Student: A phenylalanine in a loop, followed by valine and glycine, marks our site on ribosome maturation factor RimM from Mycobacterium leprae.

The target is: MHAHGALLELTIGRVVKAHGIGGEVVVEIRTDDPASRFCPGNILRAKDFPRGGPERRYTVVYAREHGARLLVRLAGVSDRDAADALRGSLFVIDSLDLPPIDEPDTYYDHQLEGLQVRTMMGRDVGVVAEVLHTAAGELLAVRCDSGEVLVPFVGAIVKLVSLDDGIVEIDPPKGLLDL

The starting nanobody is: QWQLVESGGGLVQAGGSLRLSCTASGFTFTKYAMGWYRQTAGNEREWVALILFDSFIAYADSVKGRFTISRDNAKNTVYLQMNSLKPEDTAVYYCTADRPTKPGDDYIYWGQGTPVTVSS

This is the structural model for those sequences.
Amino acid sequence: MHAHGALLELTIGRVVKAHGIGGEVVVEIRTDDPASRFCPGNILRAKDFPRGGPERRYTVVYAREHGARLLVRLAGVSDRDAADALRGSLFVIDSLDLPPIDEPDTYYDHQLEGLQVRTMMGRDVGVVAEVLHTAAGELLAVRCDSGEVLVPFVGAIVKLVSLDDGIVEIDPPKGLLDL
Amino acid sequence: QWQLVESGGGLVQAGGSLRLSCTASGFTFTKYAMGWYRQTAGNEREWVALILFDSFIAYADSVKGRFTISRDNAKNTVYLQMNSLKPEDTAVYYCTADRPTKPGDDYIYWGQGTPVTVSS
């Protein structure tokens, strides 16, 4: 297997402060799925910013909502001094450590980025460079020789996504996307 | 529970006009691409028109210049103004809501259809 998706380090949260005396930390949410990322039993990788240093690992005991943030209890972080030592830490994951999406035809942005785009008639269009999220929907920004083409991610236009083949097949109306 | 309800179909003579309406409920209307398909007996459904936002509008070649799609987001309604109708336009017309970020026809919501008959 020569093709790999890009391995990305994704920030999912930042420790803001200690909460109480029992070792809870307040975490600013940096992910669109905090319930999955901070699920009890998950191992979080923590990095100090900006100092660096060795990566540390913590097992989530529980996480619960606290306004727009989370209260998180980590194994081994059992008092306020231990929780305060985590202030400013970033929780990160590798993109390959994200759980597989069980729901069919649902994709992370990074899974779509890099896919080859072609029409249903077999014409090569370009490569997905970015997924744009707008109030009215999602657009695939497709880089091609002539610049950039914005493809609405809707079933009428995007007919197939195959991660195994590395392709997106589209059926755009004639003349609408300069294709 | 989502719902799409078409209206405005009927019998019309060639050269005439009809306006189809489709009222949506049960989802965030402004986040969906709205469209129209049509189907004649014994054939696959054929795409007719699509509107995403007020400015991204597309038509099948067979209706371009004769049909106009529009949407009224305040009324959760999409319209298809059909002018210069031909007998070839005879079909059941289906309103669609195109579910965001899903590929292919399996993720398109369909109305029950409204029949249009264009007599020669």

Tutor: That is target F153, numbering sequentially along each chain rather than by an antibody scheme. The binder's CDR3 loop lies against it, while CDR2 meets target A136, P152 and P173. Every structure and binding verdict here comes from computation, not experiment.

Student: The first round changes binder L to F at position 52. Can that variant out-bind the start?

Tutor: No, it is predicted to fall short. L52 in CDR2 only grazes target A136 and P152, and the F52 variant cannot be placed reliably. The ring may be too bulky there.

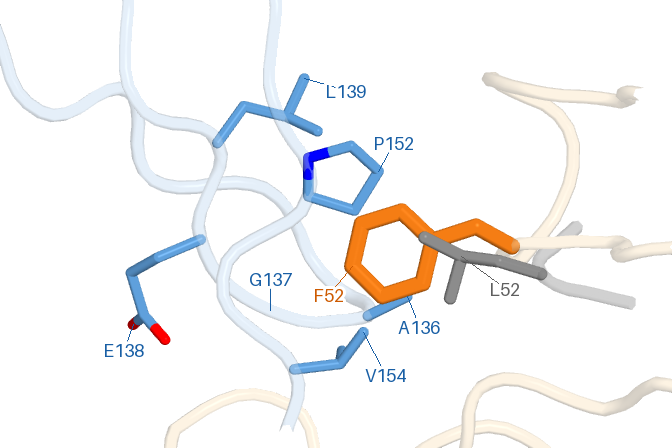
L to F at position 52 near target A136 and P152, with the old side chain gray, the new one orange and target residues blue. Each close-up shows one of several predicted models, with close polar atoms joined by dashes; some don't hold up in repeat predictions, and the text doesn't count them.

Student: What do K to S at position 31 and I to W at position 108 do to the interaction?

Tutor: They loosen it in the prediction. Binder K31 brushes target A135 and A136, and binder I108 rests on target G155. The new arrangement is uncertain, and neither change can be blamed alone.

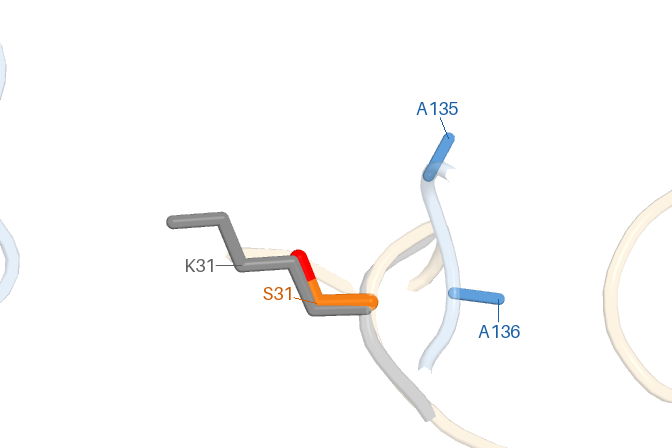
K to S at position 31 near target A135 and A136, with the old binder overlaid on the new pose.

Student: Would I regret ordering D to H at position 105?

Tutor: Probably; predicted binding gets worse. Binder D105 forms a salt bridge with target K159. Histidine's placement is unresolved, but losing the negative charge is a plausible cost.

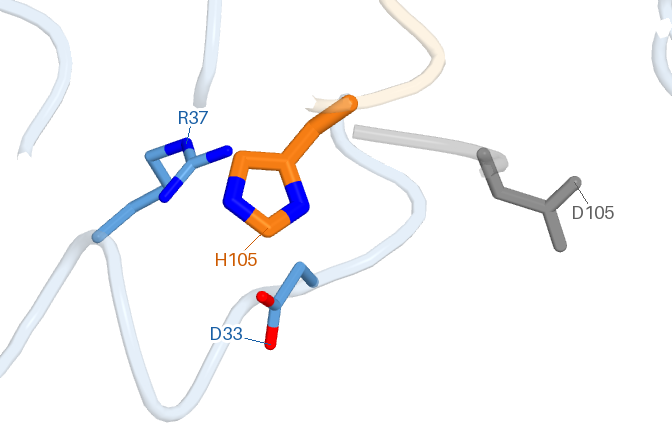
D to H at position 105 with target D33 and R37, the old binder overlaid on the new pose.

Student: Up, down or flat after Y to I at position 59 and T to V at position 101?

Tutor: Down, as modelled. Binder Y59 has no lasting target contact, while T101 leans on target E138 and makes a backbone hydrogen bond with F153. No dependable pose emerges, and either change could be responsible.

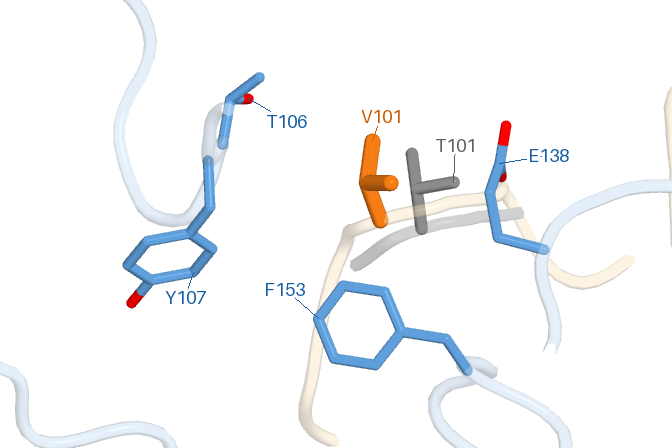
T to V at position 101 near target E138 and F153.

Student: If I skip T to I at position 101 with P to V at position 103, do I miss a better binder?

Tutor: No, expected binding declines. Besides replacing T101, this removes the proline nestled against target D105, Y107, F153, V158, L160 and V161. Its rigid ring may suit that largely hydrophobic patch, but the new contacts are uncertain and the changes come together.

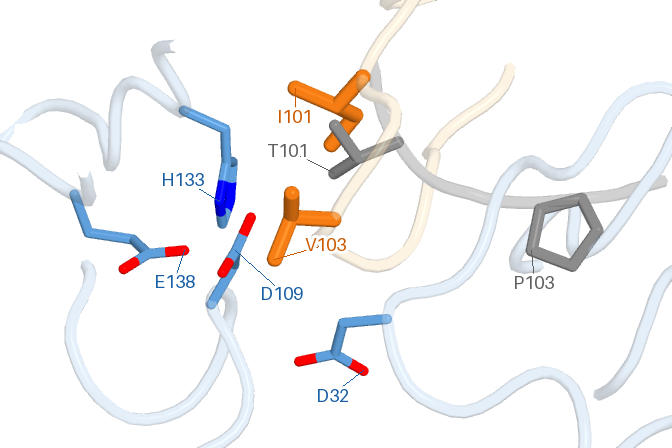
P to V at position 103 and T to I at position 101 with target D32, D109, H133 and E138, the old binder overlaid on the new pose.

Student: Is F to Y at position 53 tolerated without loss of affinity?

Tutor: Yes, predicted affinity is about the same, so the start remains the best design so far. Binder F53 lies against target A136. Tyrosine's position is unclear, and its added hydroxyl brings no evident benefit.

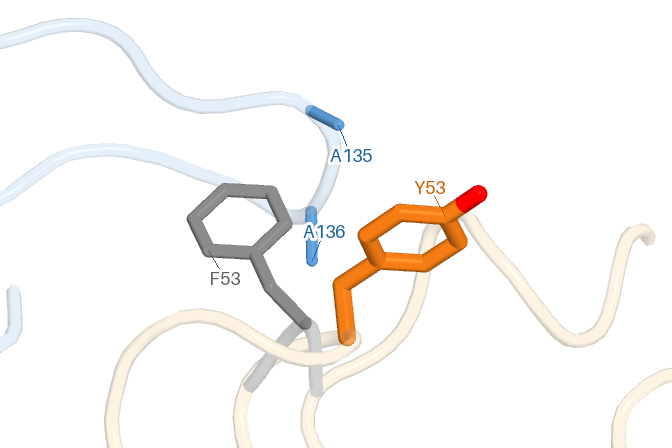
F to Y at position 53 near target A135 and A136, with the old binder overlaid on the new pose.

Student: Can Y to R at position 107 beat the start?

Tutor: No, it falls short in the prediction. Binder Y107 rests against target D105 and hydrogen-bonds to it. Arginine could in principle pair with that acid, but no trustworthy pose supports this.

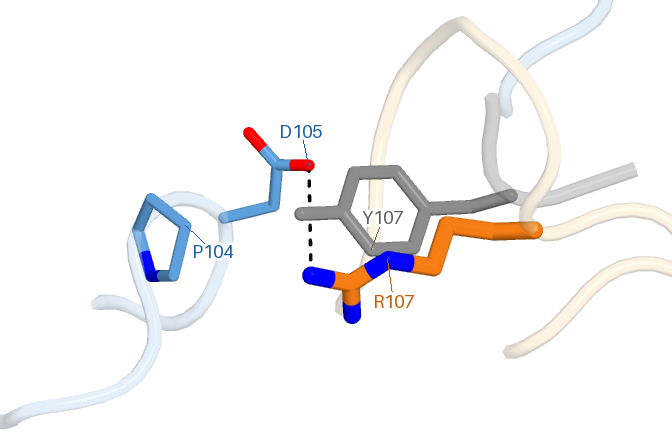
Y to R at position 107 near target P104 and D105.

Student: Tell me what K to Y at position 102 does.

Tutor: It weakens the modelled interaction. Binder K102 forms a salt bridge with target E103, touches D105, and hydrogen-bonds to T106 and the backbones of P104 and G155. Tyrosine has no settled placement, and probably cannot replace a flexible, positive side chain beside this acidic loop.

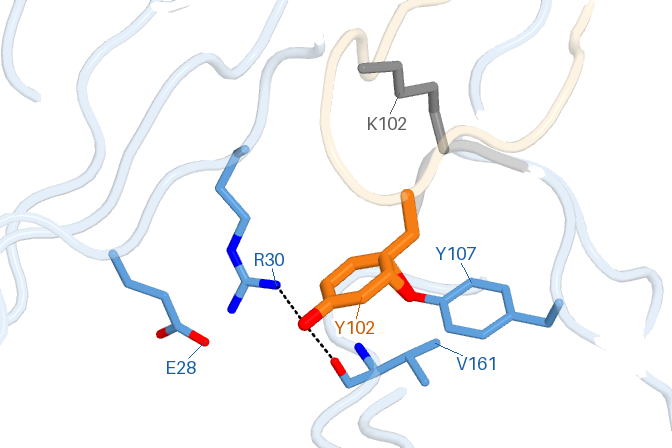
K to Y at position 102 with target E28, R30, Y107 and V161, the old binder overlaid on the new pose.

Student: Is L to I at position 52 an order I'd regret?

Tutor: Probably; computed binding is worse, with no reliable pose. Isoleucine matches leucine in size, so bulk cannot explain both losses here. Leucine's shape may matter beside target A136 and P152, though its light contacts leave that open.

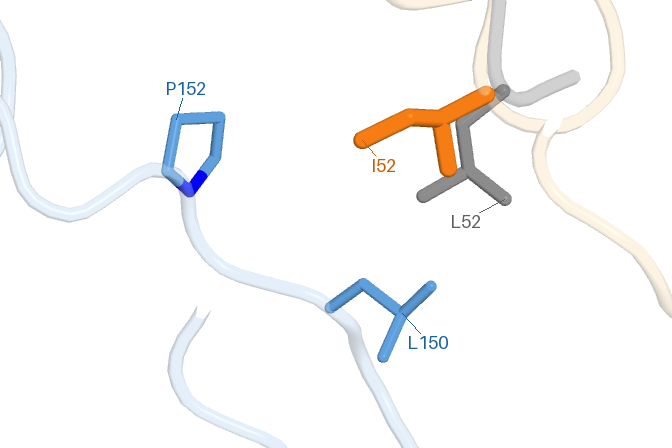
L to I at position 52 near target L150 and P152, with the old binder overlaid on the new pose.

Student: Which way does binding go with A to Y at position 58 and T to G at position 101?

Tutor: Up, by a large predicted margin, making this the best design so far. Binder Y58 keeps alanine's contact with target P173 and also reaches L176. G101 gives up packing against target E138 but retains the backbone bond to F153, and binder F56 loses its contact with target P152. Added hydrophobic contact or a more pliable CDR3 could help; this round cannot separate them.

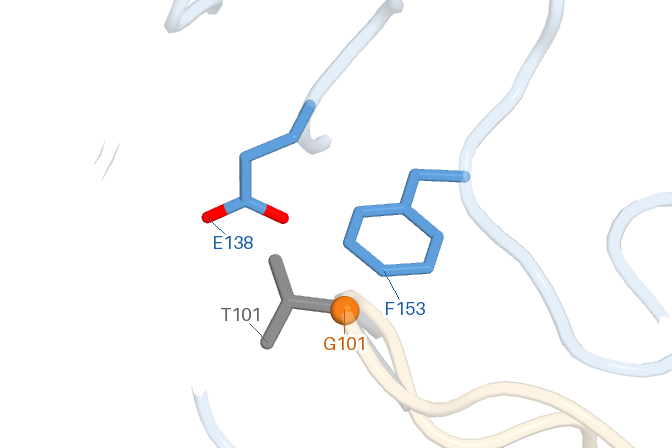
T to G at position 101 near target E138 and F153.

Student: With those carried forward, would dropping P to K at position 100 mean missing a better binder?

Tutor: Yes, keep it; predicted binding improves, and it joins the best design so far. Binder P100 only skims target E138 and F153, whereas K100 lies against A136 and hydrogen-bonds to its backbone, perhaps thanks to its reach and flexibility. Binder F56 gains contact with target A136 and binder I108 with G155, while binder L50 leaves target A156.

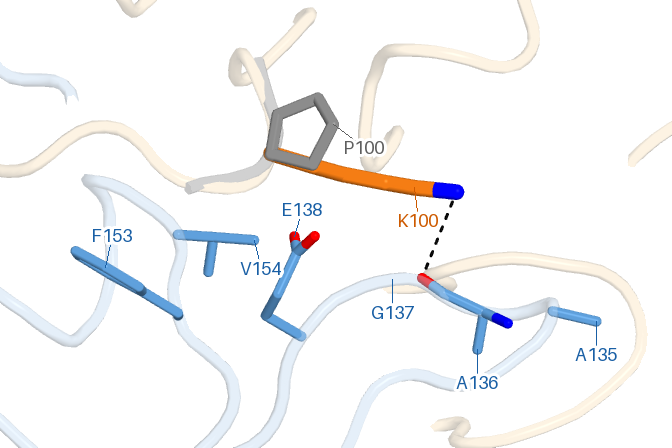
P to K at position 100 near target A136, E138 and F153.

Student: Does that design tolerate F to S at position 53?

Tutor: Yes, and computed affinity even rises slightly, so serine stays. Both side chains touch target A136, suggesting that a large ring is unnecessary. The contacts don't explain the small gain.

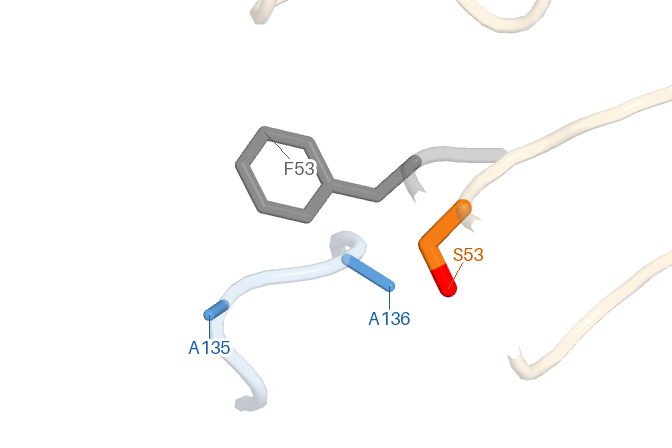
F to S at position 53 near target A135 and A136.

Student: Can G to P at position 104 out-bind the best design so far?

Tutor: No, it is predicted to fall far short. Binder G104 makes a backbone hydrogen bond with target V158, and the variant has no credible pose. Proline lacks an amide hydrogen and restricts backbone angles, either of which could spoil that pairing.

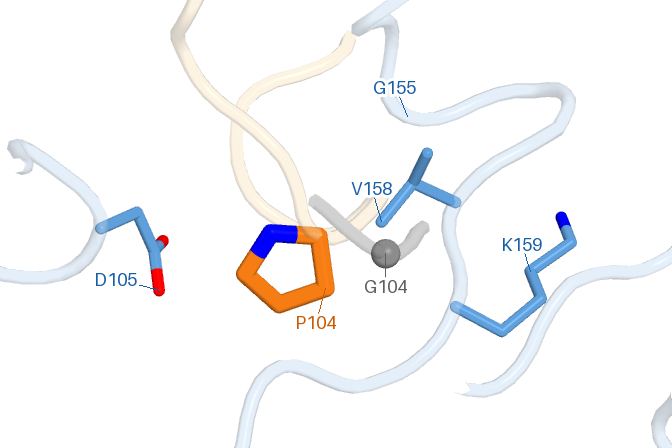
G to P at position 104 near target G155, V158 and K159.

Student: What does Y to L at position 58 do to the interaction?

Tutor: It tightens it in the model, giving a new best design so far. Binder Y58 presses against target P152, P173 and L176, while L58 merely brushes P152, I157 and P173. Binder L52 gains contact with target A136, binder F56 moves from A136 to P152, and binder A33 loses its packing against target V154. The smaller side chain may let CDR2 settle better.

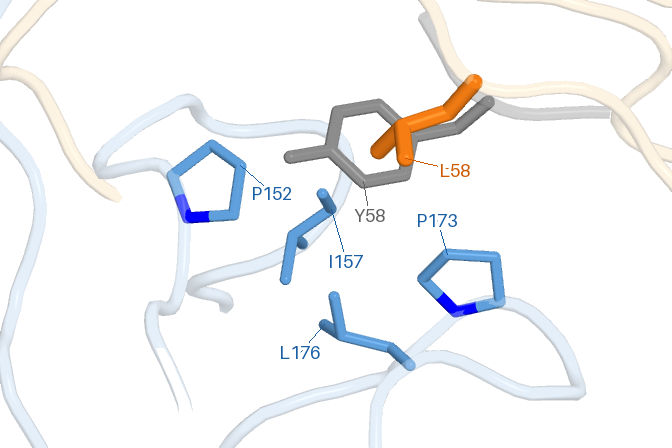
Y to L at position 58 near target P152, I157, P173 and L176.

Student: On this background, would I regret Y to R at position 107?

Tutor: Probably; predicted binding again worsens. R107 trades tyrosine's contacts with target D105 for salt bridges to target D32, D33 and E103, but approaches the positive R37. The pose shifts, bringing binder Q1 onto target M1 and binder W2 onto target A3 and I101. Binder K102 loses its bridge to target E103 and its packing against D105, and binder D61 loses its bridge to target K174. The new pairings apparently fail to repay those losses.

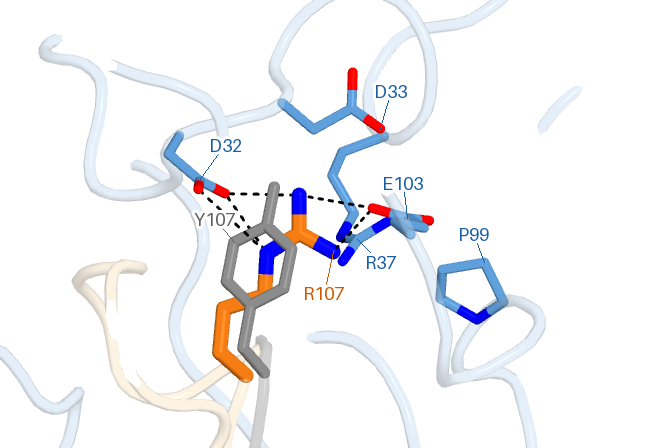
Y to R at position 107 near target D32, D33, R37 and E103, with the old binder overlaid on the new pose.

Student: Up, down or flat after A to E at position 33 and D to V at position 98?

Tutor: Far down in the prediction, with no dependable pose. Binder A33 grazes target V154, while D98 sits against target V154 and G155 and hydrogen-bonds to the backbones of G155 and A156. Valine's side chain cannot make such bonds, and glutamate may crowd a charge against V154. Either could be costly.

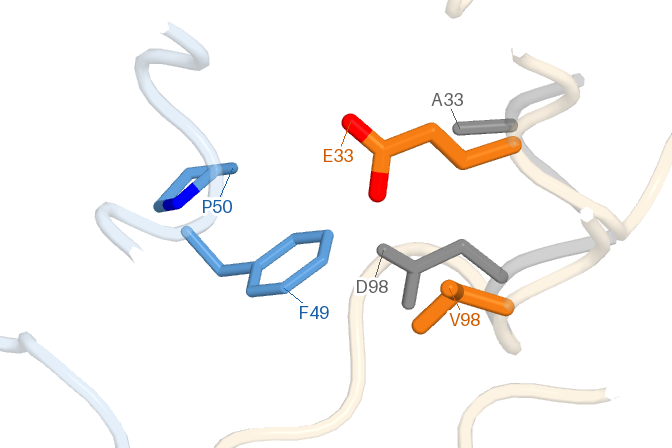
D to V at position 98 and A to E at position 33 with target F49 and P50, the old binder overlaid on the new pose.

Student: Which design comes out best overall?

Tutor: The one carrying S53, L58, K100 and G101, which has a confidently modelled interface and is predicted to bind far better than the start.

Its sequence is: QWQLVESGGGLVQAGGSLRLSCTASGFTFTKYAMGWYRQTAGNEREWVALILSDSFILYADSVKGRFTISRDNAKNTVYLQMNSLKPEDTAVYYCTADRKGKPGDDYIYWGQGTPVTVSS

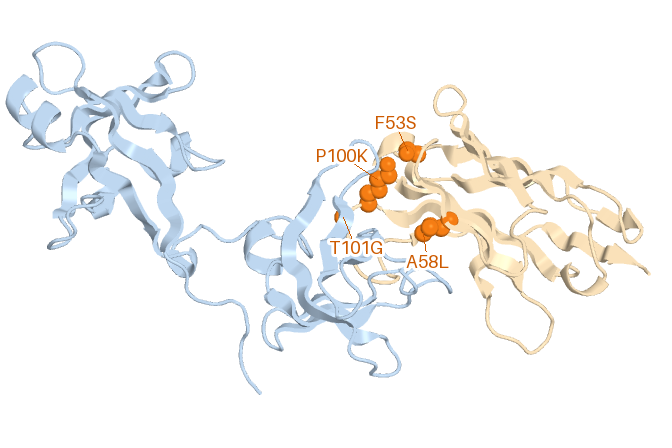
The final complex, with the target pale blue, the binder pale orange and side chains that differ from the start as orange spheres.

Student: So what does this target want from a binder?

Tutor: The predictions favor a CDR3 whose backbone pairs with target F153, G155 and V158, here through binder G101, K102 and G104. Around it, they favor lysine at 100 against target A136, lysine at 102 for target E103, aspartate at 105 for target K159, and tyrosine at 107 against target D105. Binder D98 bonds to the target backbone and P103 covers the hydrophobic patch, though these two, like G101, are tested only in paired changes.

In CDR2, the predictions prefer leucine at 52, leucine over tyrosine at 58 and, slightly, serine at 53. They argue against proline at 104, against removing the charges at 102 or 105, and against arginine at 107, whose new salt bridges come at the expense of existing ones.